Designing a nanobody against a retrotransposon gag domain-containing protein

The surface this nanobody covers is mostly helical, with hydrophobic side chains flanked by charged ones. It belongs to a retrotransposon gag domain-containing protein from the gambiae species complex, and the sequence shown may be a single domain. Nothing here is tested at the bench: the structures and all effects on binding are computed predictions.

Target sequence: MMSSGTLCELLRKQYSPQVAVFRERTVFYNARQEPGESVTVWYGRLKKLSVDCRFGENLEAILLDKFVTGLRSGMIMDRLCEENEGLTLELALELAVNKECALKSEVAGAGAGLC

Starting nanobody: QVQLVESGGGLVQAGDSLRLSCAASGRTSSLKTMAWFRQAPGKEREFVAAIMLSSGNTYYADSVRGRFTISKDNAKNTVNLRMNSLKSEDTAIYYCAAADLDLSRIYYYIDLYDYWGQGTQVTVSS

Folding the sequences together gives this model.
């Protein structure tokens, strides 16, 4: 006969926030960098969207893939696509930030601020 | 899954020193960067100082370099900010922040930090 402690544990597992996982993942995977959104703001938004996706040990790899593939088409995405699968999330962010800053300098002709 | 709690804020006079502490709790083994940001009234939150937890390397905003010192106490999962020669311009809410990434070259980008404390007020009167 199942103990009351075991039954309580099963009920708690049934009421865990499982219902939201694929809805959260849908929002995450549908996200794309918006017009005017800097690469660091894009990354920050991805992190927030990932909180309830329950990606587990795969989180960093998924964040890297989505960060790159969700960038707006253009020179920043092209720069990251030059890298092979050895690319890390830290390096991807550094490369994206540096390319974004360089492009702002070329277009404006003036300093880009916190580059 | 990581909680940050700041302490040590208060009212001081220009020229005084103050020490802020940030205690990290929860699943802290994933943390690679800790930092201090601040927000003055009517201004955006700005970078103050950062420390890379593995290497111990430290980084500072130009406005505080030479006056502020960030350090860590690994035994207590705390990061401290010693603030010397305080000026009225240093008046702000000071926030502790942490990230799961090593931000050695991009530490001043606020959107890269995953965890934030509630803030502690520092007021410097003349």
């Amino acid at each position: 006969m199942m103990s009351s402690g075991t039954l309580c544990e099963l009920l708690r597992k049934q009421y865990s926030p499982q219902v939201a996982v694929f809805r959260e993942r849908t929002v995450f995977y549908n996200a794309r960098q918006e017009p005017g959104e800097s690469v660091t703001v894009w990354y920050g938004r991805l992190k927030k969207l990932s909180v309830d996706c329950r990606f587990g040990e795969n989180l960093e790899a998924i964040l890297l893939d989505k960060f790159v593939t969700g960038l707006r088409s253009g020179m920043i995405m092209d720069r990251l696509c030059e890298e092979n699968e050895g690319l890390t999330l830290e390096l991807a962010l550094e490369l994206a930030v540096n390319k974004e800053c360089a492009l702002k300098s070329e277009v404006a002709g003036a300093g880009a601020g916190l580059c | 899954q990581v909680q940050l709690v700041e302490s040590g804020g208060g009212l001081v006079q220009a020229g005084d020193s103050l020490r802020l502490s940030c205690a990290a709790s929860g699943r802290t083994s994933s943390l690679k960067t800790m930092a201090w940001f601040r927000q003055a009234p009517g201004k955006e939150r700005e970078f103050v100082a950062a420390i890379m937890l593995s290497s111990g390397n430290t980084y500072y905003a130009d406005s505080v370099r030479g006056r502020f010192t960030i350090s860590k106490d690994n035994a207590k999962n705390t990061v401290n900010l010693r603030m010397n020669s305080l000026k009225s311009e240093d008046t702000a809410i000071y926030y502790c922040a942490a990230a799961d990434l090593d931000l050695s070259r991009i530490y001043y980008y606020i959107d890269l930090y995953d965890y934030w404390g509630q803030g502690t007020q520092v007021t410097v009167s003349s």

Numbering runs sequentially along each chain, without an antibody scheme. The nanobody's CDR3 loop lies across the target's Thr40, Tyr43, Leu89, Leu93 and Val97, with polar contacts to Lys47, Glu90 and Glu94 around them. Each variant makes one edit to the nanobody and is compared with the working design, the best so far.

What happens when leucine 101, in CDR3, is changed to phenylalanine?

Result: Predicted affinity decreases. The leucine rests against the target's Tyr43, Leu89 and Glu90. The ring keeps Leu89 and Glu90 but trades Tyr43 for Glu60, apparently a poor exchange in this loop as it stands. Leu101 stays.

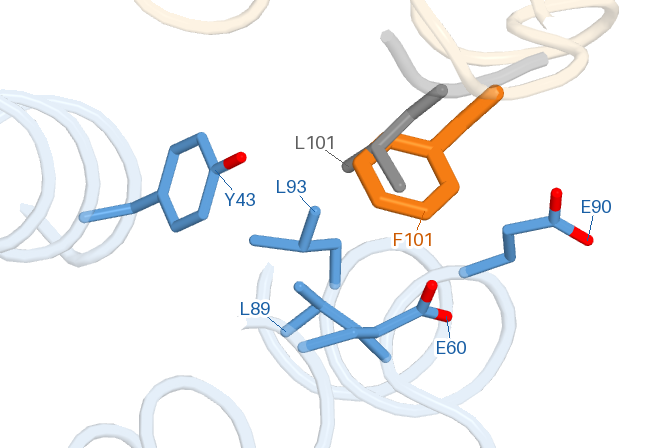
Leucine 101 to phenylalanine, with the old side chain gray, the new one orange and the target's Tyr43, Glu60, Leu89, Glu90 and Leu93 blue. Here and below, any dashes link polar atoms that lie close in one sampled model; a bond that most other predictions lack is treated as absent in the text.

Next door in CDR3, how does aspartate 102 to phenylalanine fare?

Result: It underperforms in silico. Both residues hydrogen bond through the backbone to the target's Glu90, and the ring also leans on that glutamate. The extra contact evidently does not make up for replacing a small charged group with a bulky hydrophobic one, so Asp102 remains.

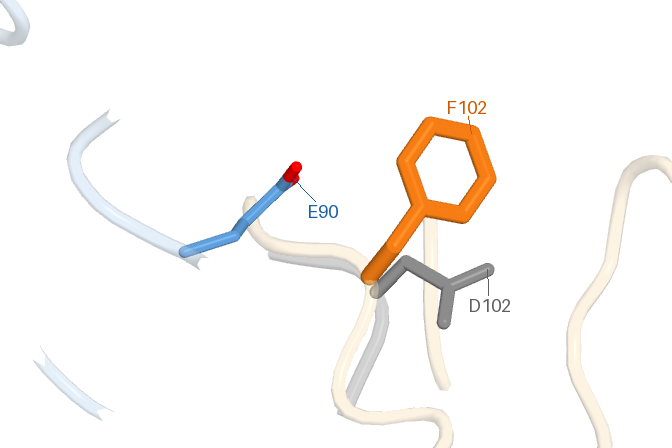
Aspartate 102 to phenylalanine beside the target's Glu90.

What about leucine 101 to isoleucine?

Result: This is predicted to weaken binding greatly. Isoleucine still meets the target's Leu89 and Glu90 but loses Tyr43. Elsewhere, the nanobody's Lys32, in CDR1, loses its salt bridge to Glu90, and its Leu112 comes away from the target's Leu93. Moving the branch closer to the backbone seems to disturb how the loop sits, and the edit is dropped.

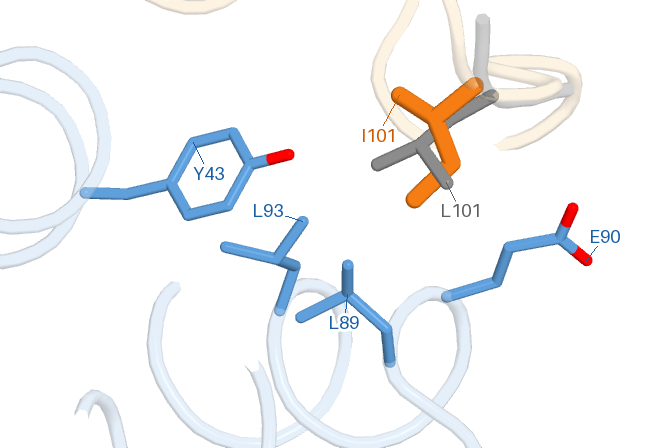
Leucine 101 to isoleucine among the target's Tyr43, Leu89, Glu90 and Leu93.

What does a charge reversal in CDR3, aspartate 100 to arginine, do?

Result: Predicted affinity increases. The aspartate's salt bridge to the target's Lys47 goes, and arginine only grazes Lys47 and Leu59. However, the nanobody's Asp111 and Tyr113 gain backbone hydrogen bonds to Lys47, so the benefit may come from the lysine settling against a different part of the loop. Arg100 joins the working design.

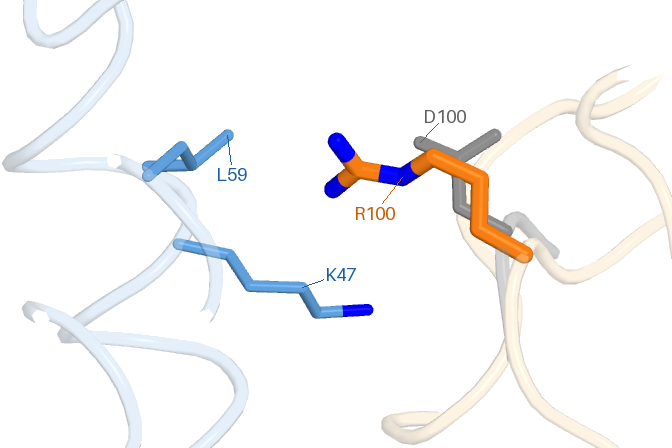
Aspartate 100 to arginine near the target's Lys47 and Leu59.

How does the interface respond to isoleucine 106 to valine, midway along CDR3?

Result: The variant underperforms in silico. Isoleucine touches the target's Leu93, Glu94 and Val97, while valine, a carbon shorter, no longer reaches Leu93. Thinner cover of this hydrophobic patch is a likely cost. Ile106 is retained.

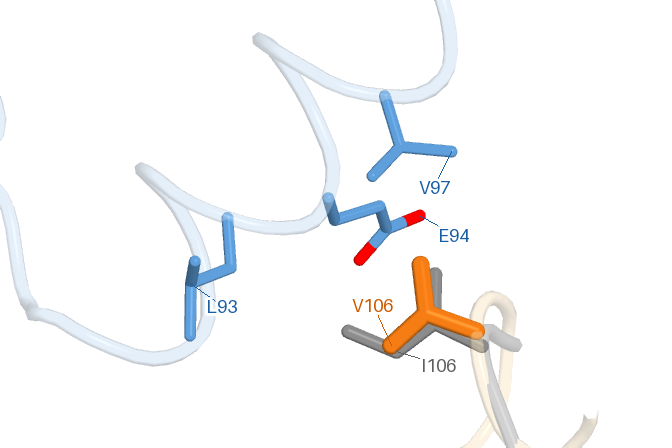
Isoleucine 106 to valine against the target's Leu93, Glu94 and Val97.

And isoleucine 106 to lysine?

Result: Predicted affinity decreases sharply. The variant cannot be placed reliably on the target, so its contacts are unknown. Although the target's Glu94 offers an opposite charge, Leu93 and Val97 would make poor neighbors for an ammonium group. The isoleucine stays.

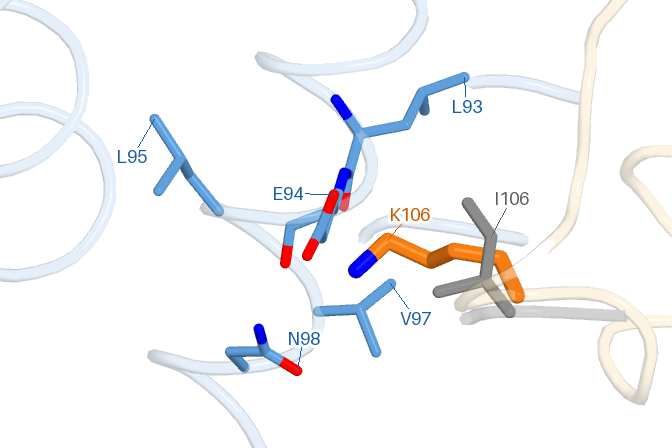
Isoleucine 106 to lysine, laid onto the working design's pose, near the target's Leu93, Glu94, Val97 and Asn98.

Farther along CDR3, what follows from tyrosine 113 to lysine?

Result: Binding is predicted to weaken greatly. The tyrosine's backbone hydrogen bonds to the target's Lys47, whereas the variant has no dependable binding arrangement. Losing the ring may unsettle the loop, and a positive charge near Lys47 could add repulsion. Tyr113 is kept.

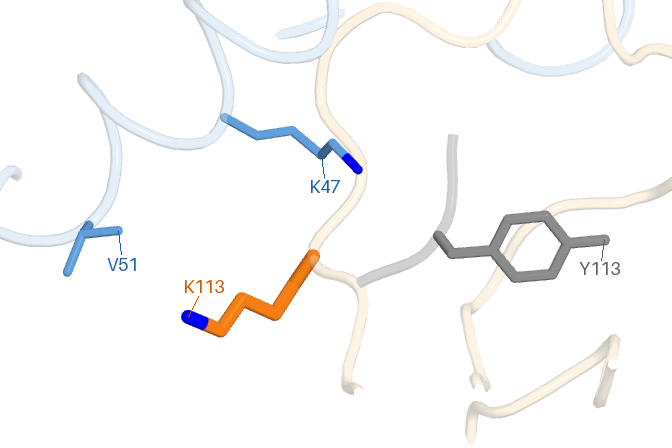
Tyrosine 113 to lysine, laid onto the working design's pose, with the target's Lys47 and Val51.

What is the effect of leucine 101 to tyrosine?

Result: It underperforms by a wide margin in silico. In the working design, the leucine now contacts the target's Leu89 and Glu90. With tyrosine the modelled complex is too uncertain to read, though one possibility is that its hydroxyl finds neither room nor a partner here. The edit is discarded.

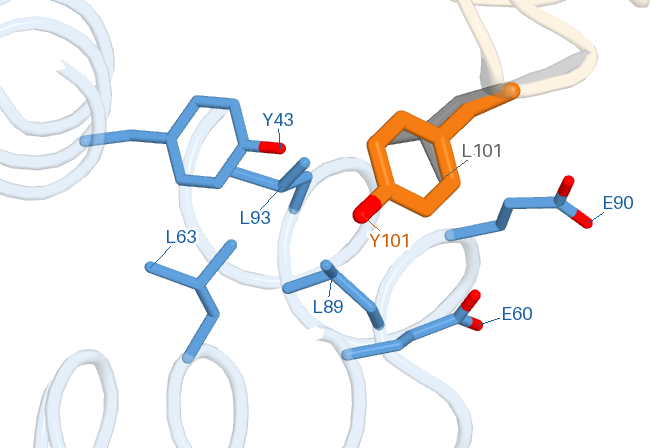
Leucine 101 to tyrosine, laid onto the working design's pose, among the target's Tyr43, Glu60, Leu63, Leu89, Glu90 and Leu93.

Near the end of CDR3, how does aspartate 114 to glycine compare?

Result: Predicted affinity decreases steeply, and no trustworthy docked structure emerges. The aspartate forms a salt bridge with the target's Lys47. Glycine removes that charge and loosens the backbone, and either could contribute. Asp114 stays.

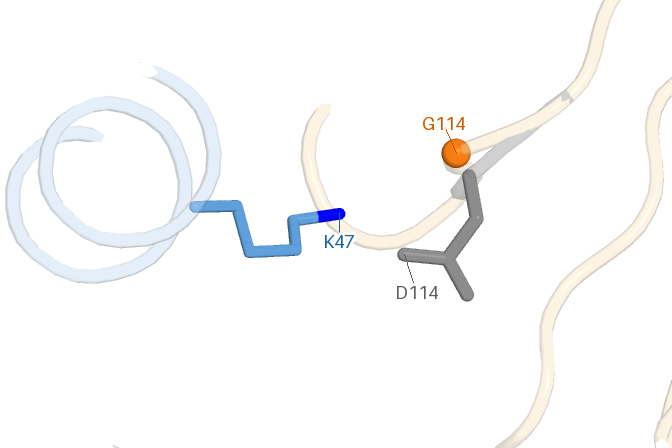
Aspartate 114 to glycine, laid onto the working design's pose, beside the target's Lys47.

What does leucine 101 to phenylalanine do now that Arg100 is its neighbor?

Result: This time it is predicted to strengthen binding. The ring keeps the leucine's contacts with the target's Leu89 and Glu90 and adds Glu60 and Leu93. Meanwhile the nanobody's Arg105 eases off the target's Glu94, Ile106 off Leu93, and Asp111 off Val41.

Only position 100 distinguishes this from the earlier phenylalanine variant, so the value of the ring depends on its neighbor. Arginine plausibly reseats the loop so that the ring can reach Leu93. Phe101 is carried forward alongside Arg100.

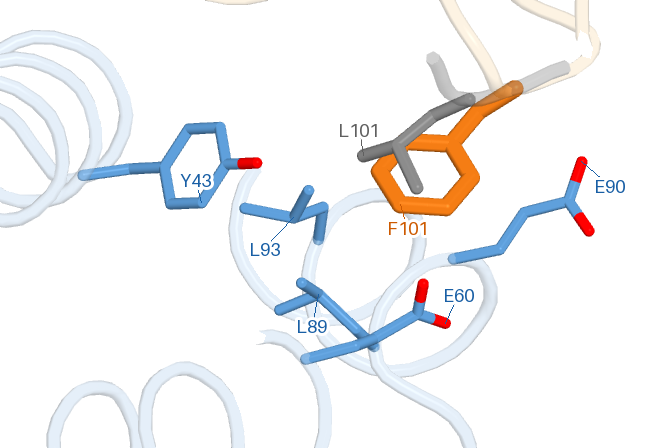
Leucine 101 to phenylalanine among the target's Tyr43, Glu60, Leu89, Glu90 and Leu93.

Where does aspartate 102 to serine leave the design?

Result: Predicted affinity decreases. The backbone hydrogen bond to the target's Glu90 survives, so the contacts do not explain the loss. The carboxylate may help organize the nanobody's own loop, and it is retained.

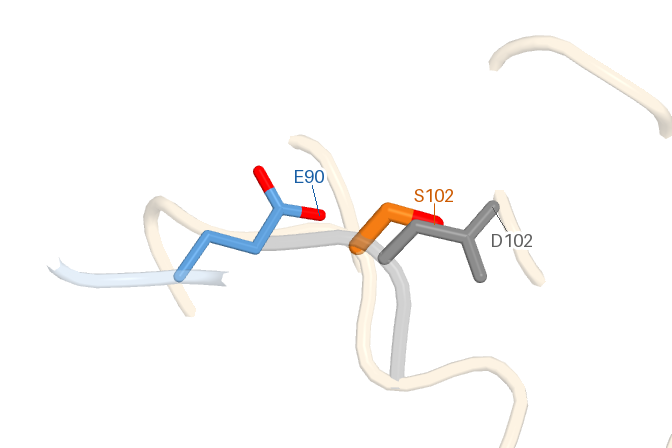
Aspartate 102 to serine beside the target's Glu90.

Over in CDR1, what comes of threonine 33 to valine?

Result: The edit is predicted to weaken binding. Neither residue makes lasting contact with the target. Valine has much the same shape but lacks the hydroxyl, which suggests an indirect effect within the nanobody. Thr33 stays.

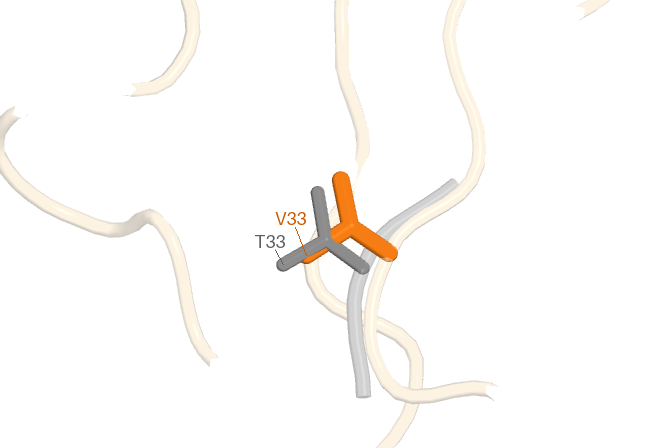
Threonine 33 to valine, with no target residue close enough to be drawn.

Back in CDR3, what happens with tyrosine 109 to phenylalanine?

Result: It underperforms in silico. Either ring lies against the target's Thr40 and Val97, but without the hydroxyl the neighboring Tyr108 loses its hold on the target's Cys115, including a hydrogen bond to that residue's backbone. The hydroxyl may help position this stretch of loop, though the lost contact need not be the cause. Tyr109 remains.

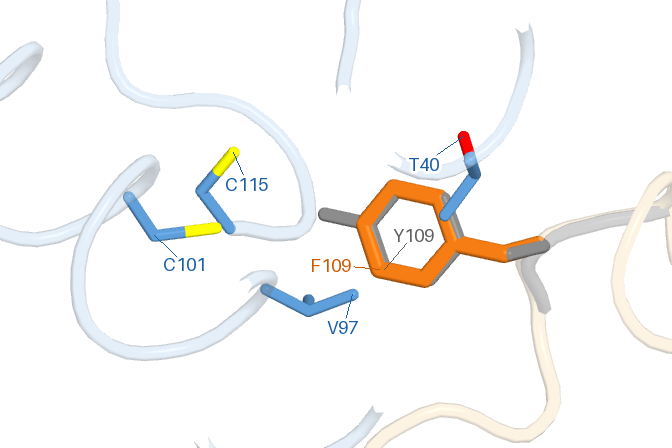
Tyrosine 109 to phenylalanine with the target's Thr40, Val97, Cys101 and Cys115.

How does tyrosine 113 to asparagine turn out?

Result: Predicted affinity decreases, although the backbone hydrogen bond to the target's Lys47 persists. Since lysine also fares poorly here, the aromatic side chain may be supporting the loop in a way the target contacts do not reveal. The tyrosine is kept.

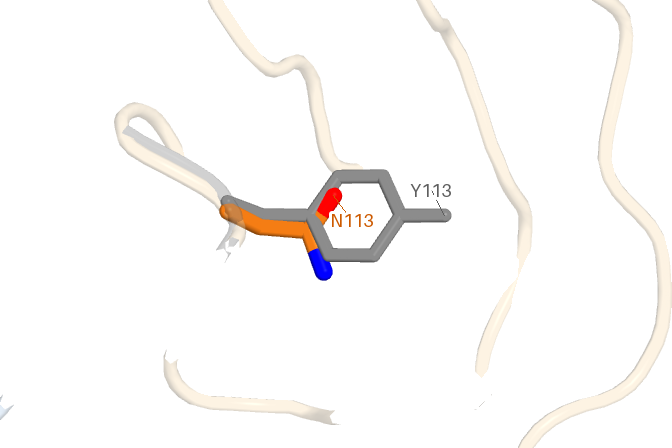
Tyrosine 113 to asparagine, with no target residue close enough to be drawn.

What about tyrosine 108 to leucine, also in CDR3?

Result: Predicted affinity is essentially unchanged. Tyrosine touches the target's terminal Leu114 and Cys115 and hydrogen bonds to the Cys115 backbone, while leucine keeps only the Leu114 contact. The hold on Cys115 therefore seems to be worth little, perhaps because this glycine-rich tail is mobile. The working design stays as it is.

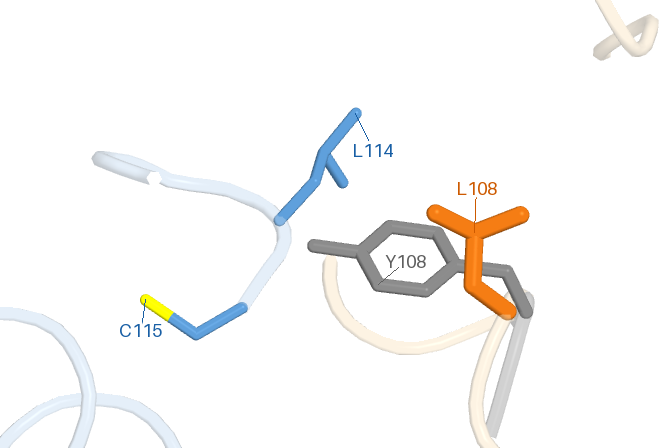
Tyrosine 108 to leucine next to the target's Leu114 and Cys115.

What does aspartate 102 to tryptophan bring?

Result: Binding is predicted to weaken substantially. The backbone hydrogen bond to the target's Glu90 is again intact, and the large ring gains no contact. Phenylalanine, serine and tryptophan all fall short, which points to a role for the aspartate side chain itself, with bulk possibly an added burden. Asp102 stays.

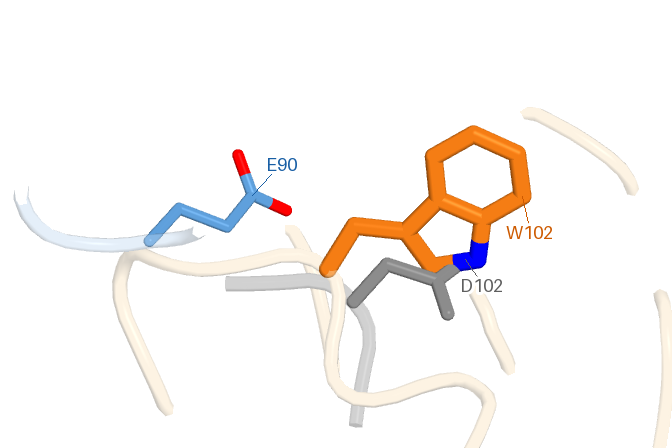
Aspartate 102 to tryptophan beside the target's Glu90.

How does the design respond to tyrosine 108 to glycine?

Result: The variant outperforms the working design in silico. The contacts with the target's Leu114 and Cys115 vanish and glycine makes no lasting ones of its own, so contacts cannot account for the gain. Glycine may let the loop turn more comfortably, or spare the target's tail from being pinned down. Gly108 is adopted.

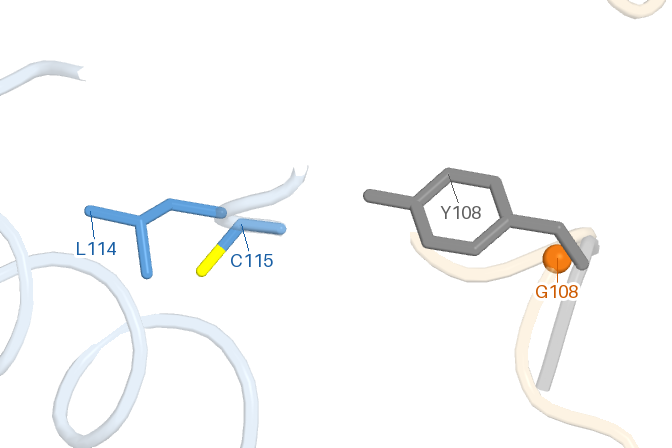
Tyrosine 108 to glycine next to the target's Leu114 and Cys115.

And what is the outcome of aspartate 114 to tryptophan?

Result: Predicted affinity decreases. Tryptophan spreads over the target's Lys47, Leu59 and Leu63 but gives up the salt bridge to Lys47. Taken with the glycine variant, this suggests that the charge pairing matters more than added hydrophobic surface. Asp114 is retained.

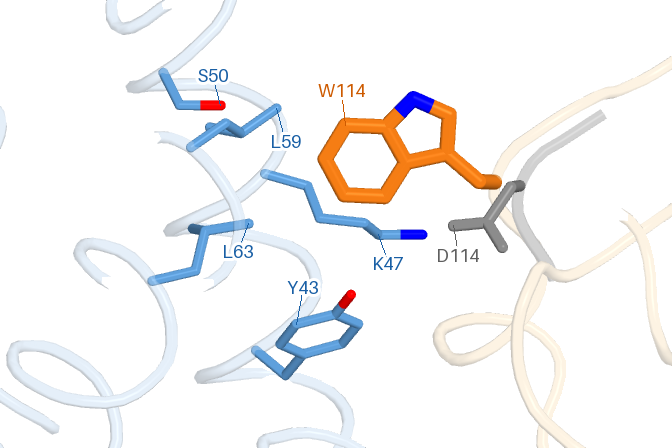
Aspartate 114 to tryptophan among the target's Tyr43, Lys47, Ser50, Leu59 and Leu63.

The best design overall carries aspartate 100 to arginine, leucine 101 to phenylalanine and tyrosine 108 to glycine. It far outperforms the starting nanobody in silico, and its interface is modelled with confidence. In this complex, Arg100 forms a salt bridge with the target's Glu60.

Final nanobody: QVQLVESGGGLVQAGDSLRLSCAASGRTSSLKTMAWFRQAPGKEREFVAAIMLSSGNTYYADSVRGRFTISKDNAKNTVNLRMNSLKSEDTAIYYCAAARFDLSRIYGYIDLYDYWGQGTQVTVSS

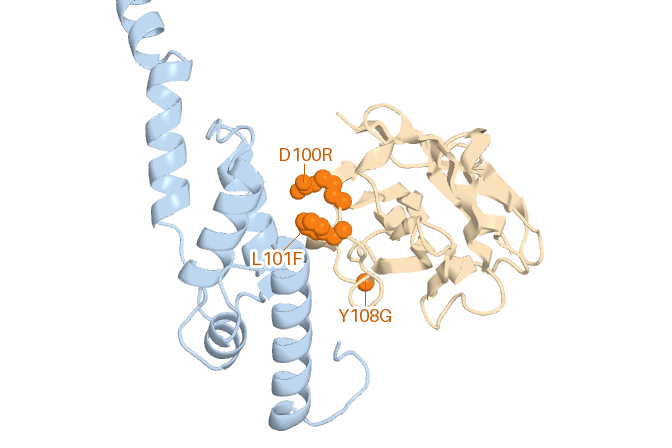
The whole final complex, with the target pale blue, the nanobody pale orange and the side chains that differ from the start as orange spheres.

What, then, does this target want from a binder? The predictions favor hydrophobic cover of its helices, supplied by CDR3. Phe101 lies against the target's Leu89 and Leu93, Ile106 against Glu94 and Val97, and Tyr109 against Thr40 and Val97. The nanobody's Leu112, never varied, covers Thr40, Tyr43 and Leu93. Phenylalanine at 101 is favored only with arginine at 100.

Around that center, the predictions favor matched charges: Arg100 for the target's Glu60, and Asp114 for its Lys47, which also hydrogen bonds to the backbone at the nanobody's Asp111 and Tyr113. Asp102, Tyr113 and Thr33 are preferred over every replacement tried, even though their side chains show no clear grip on the target. At 108, glycine does better than a large residue reaching for the target's tail.

The predictions argue against isoleucine or tyrosine at 101, a shorter or positively charged side chain at 106, lysine at 113, aromatic bulk at 102, and removing either the hydroxyl at 109 or the negative charge at 114.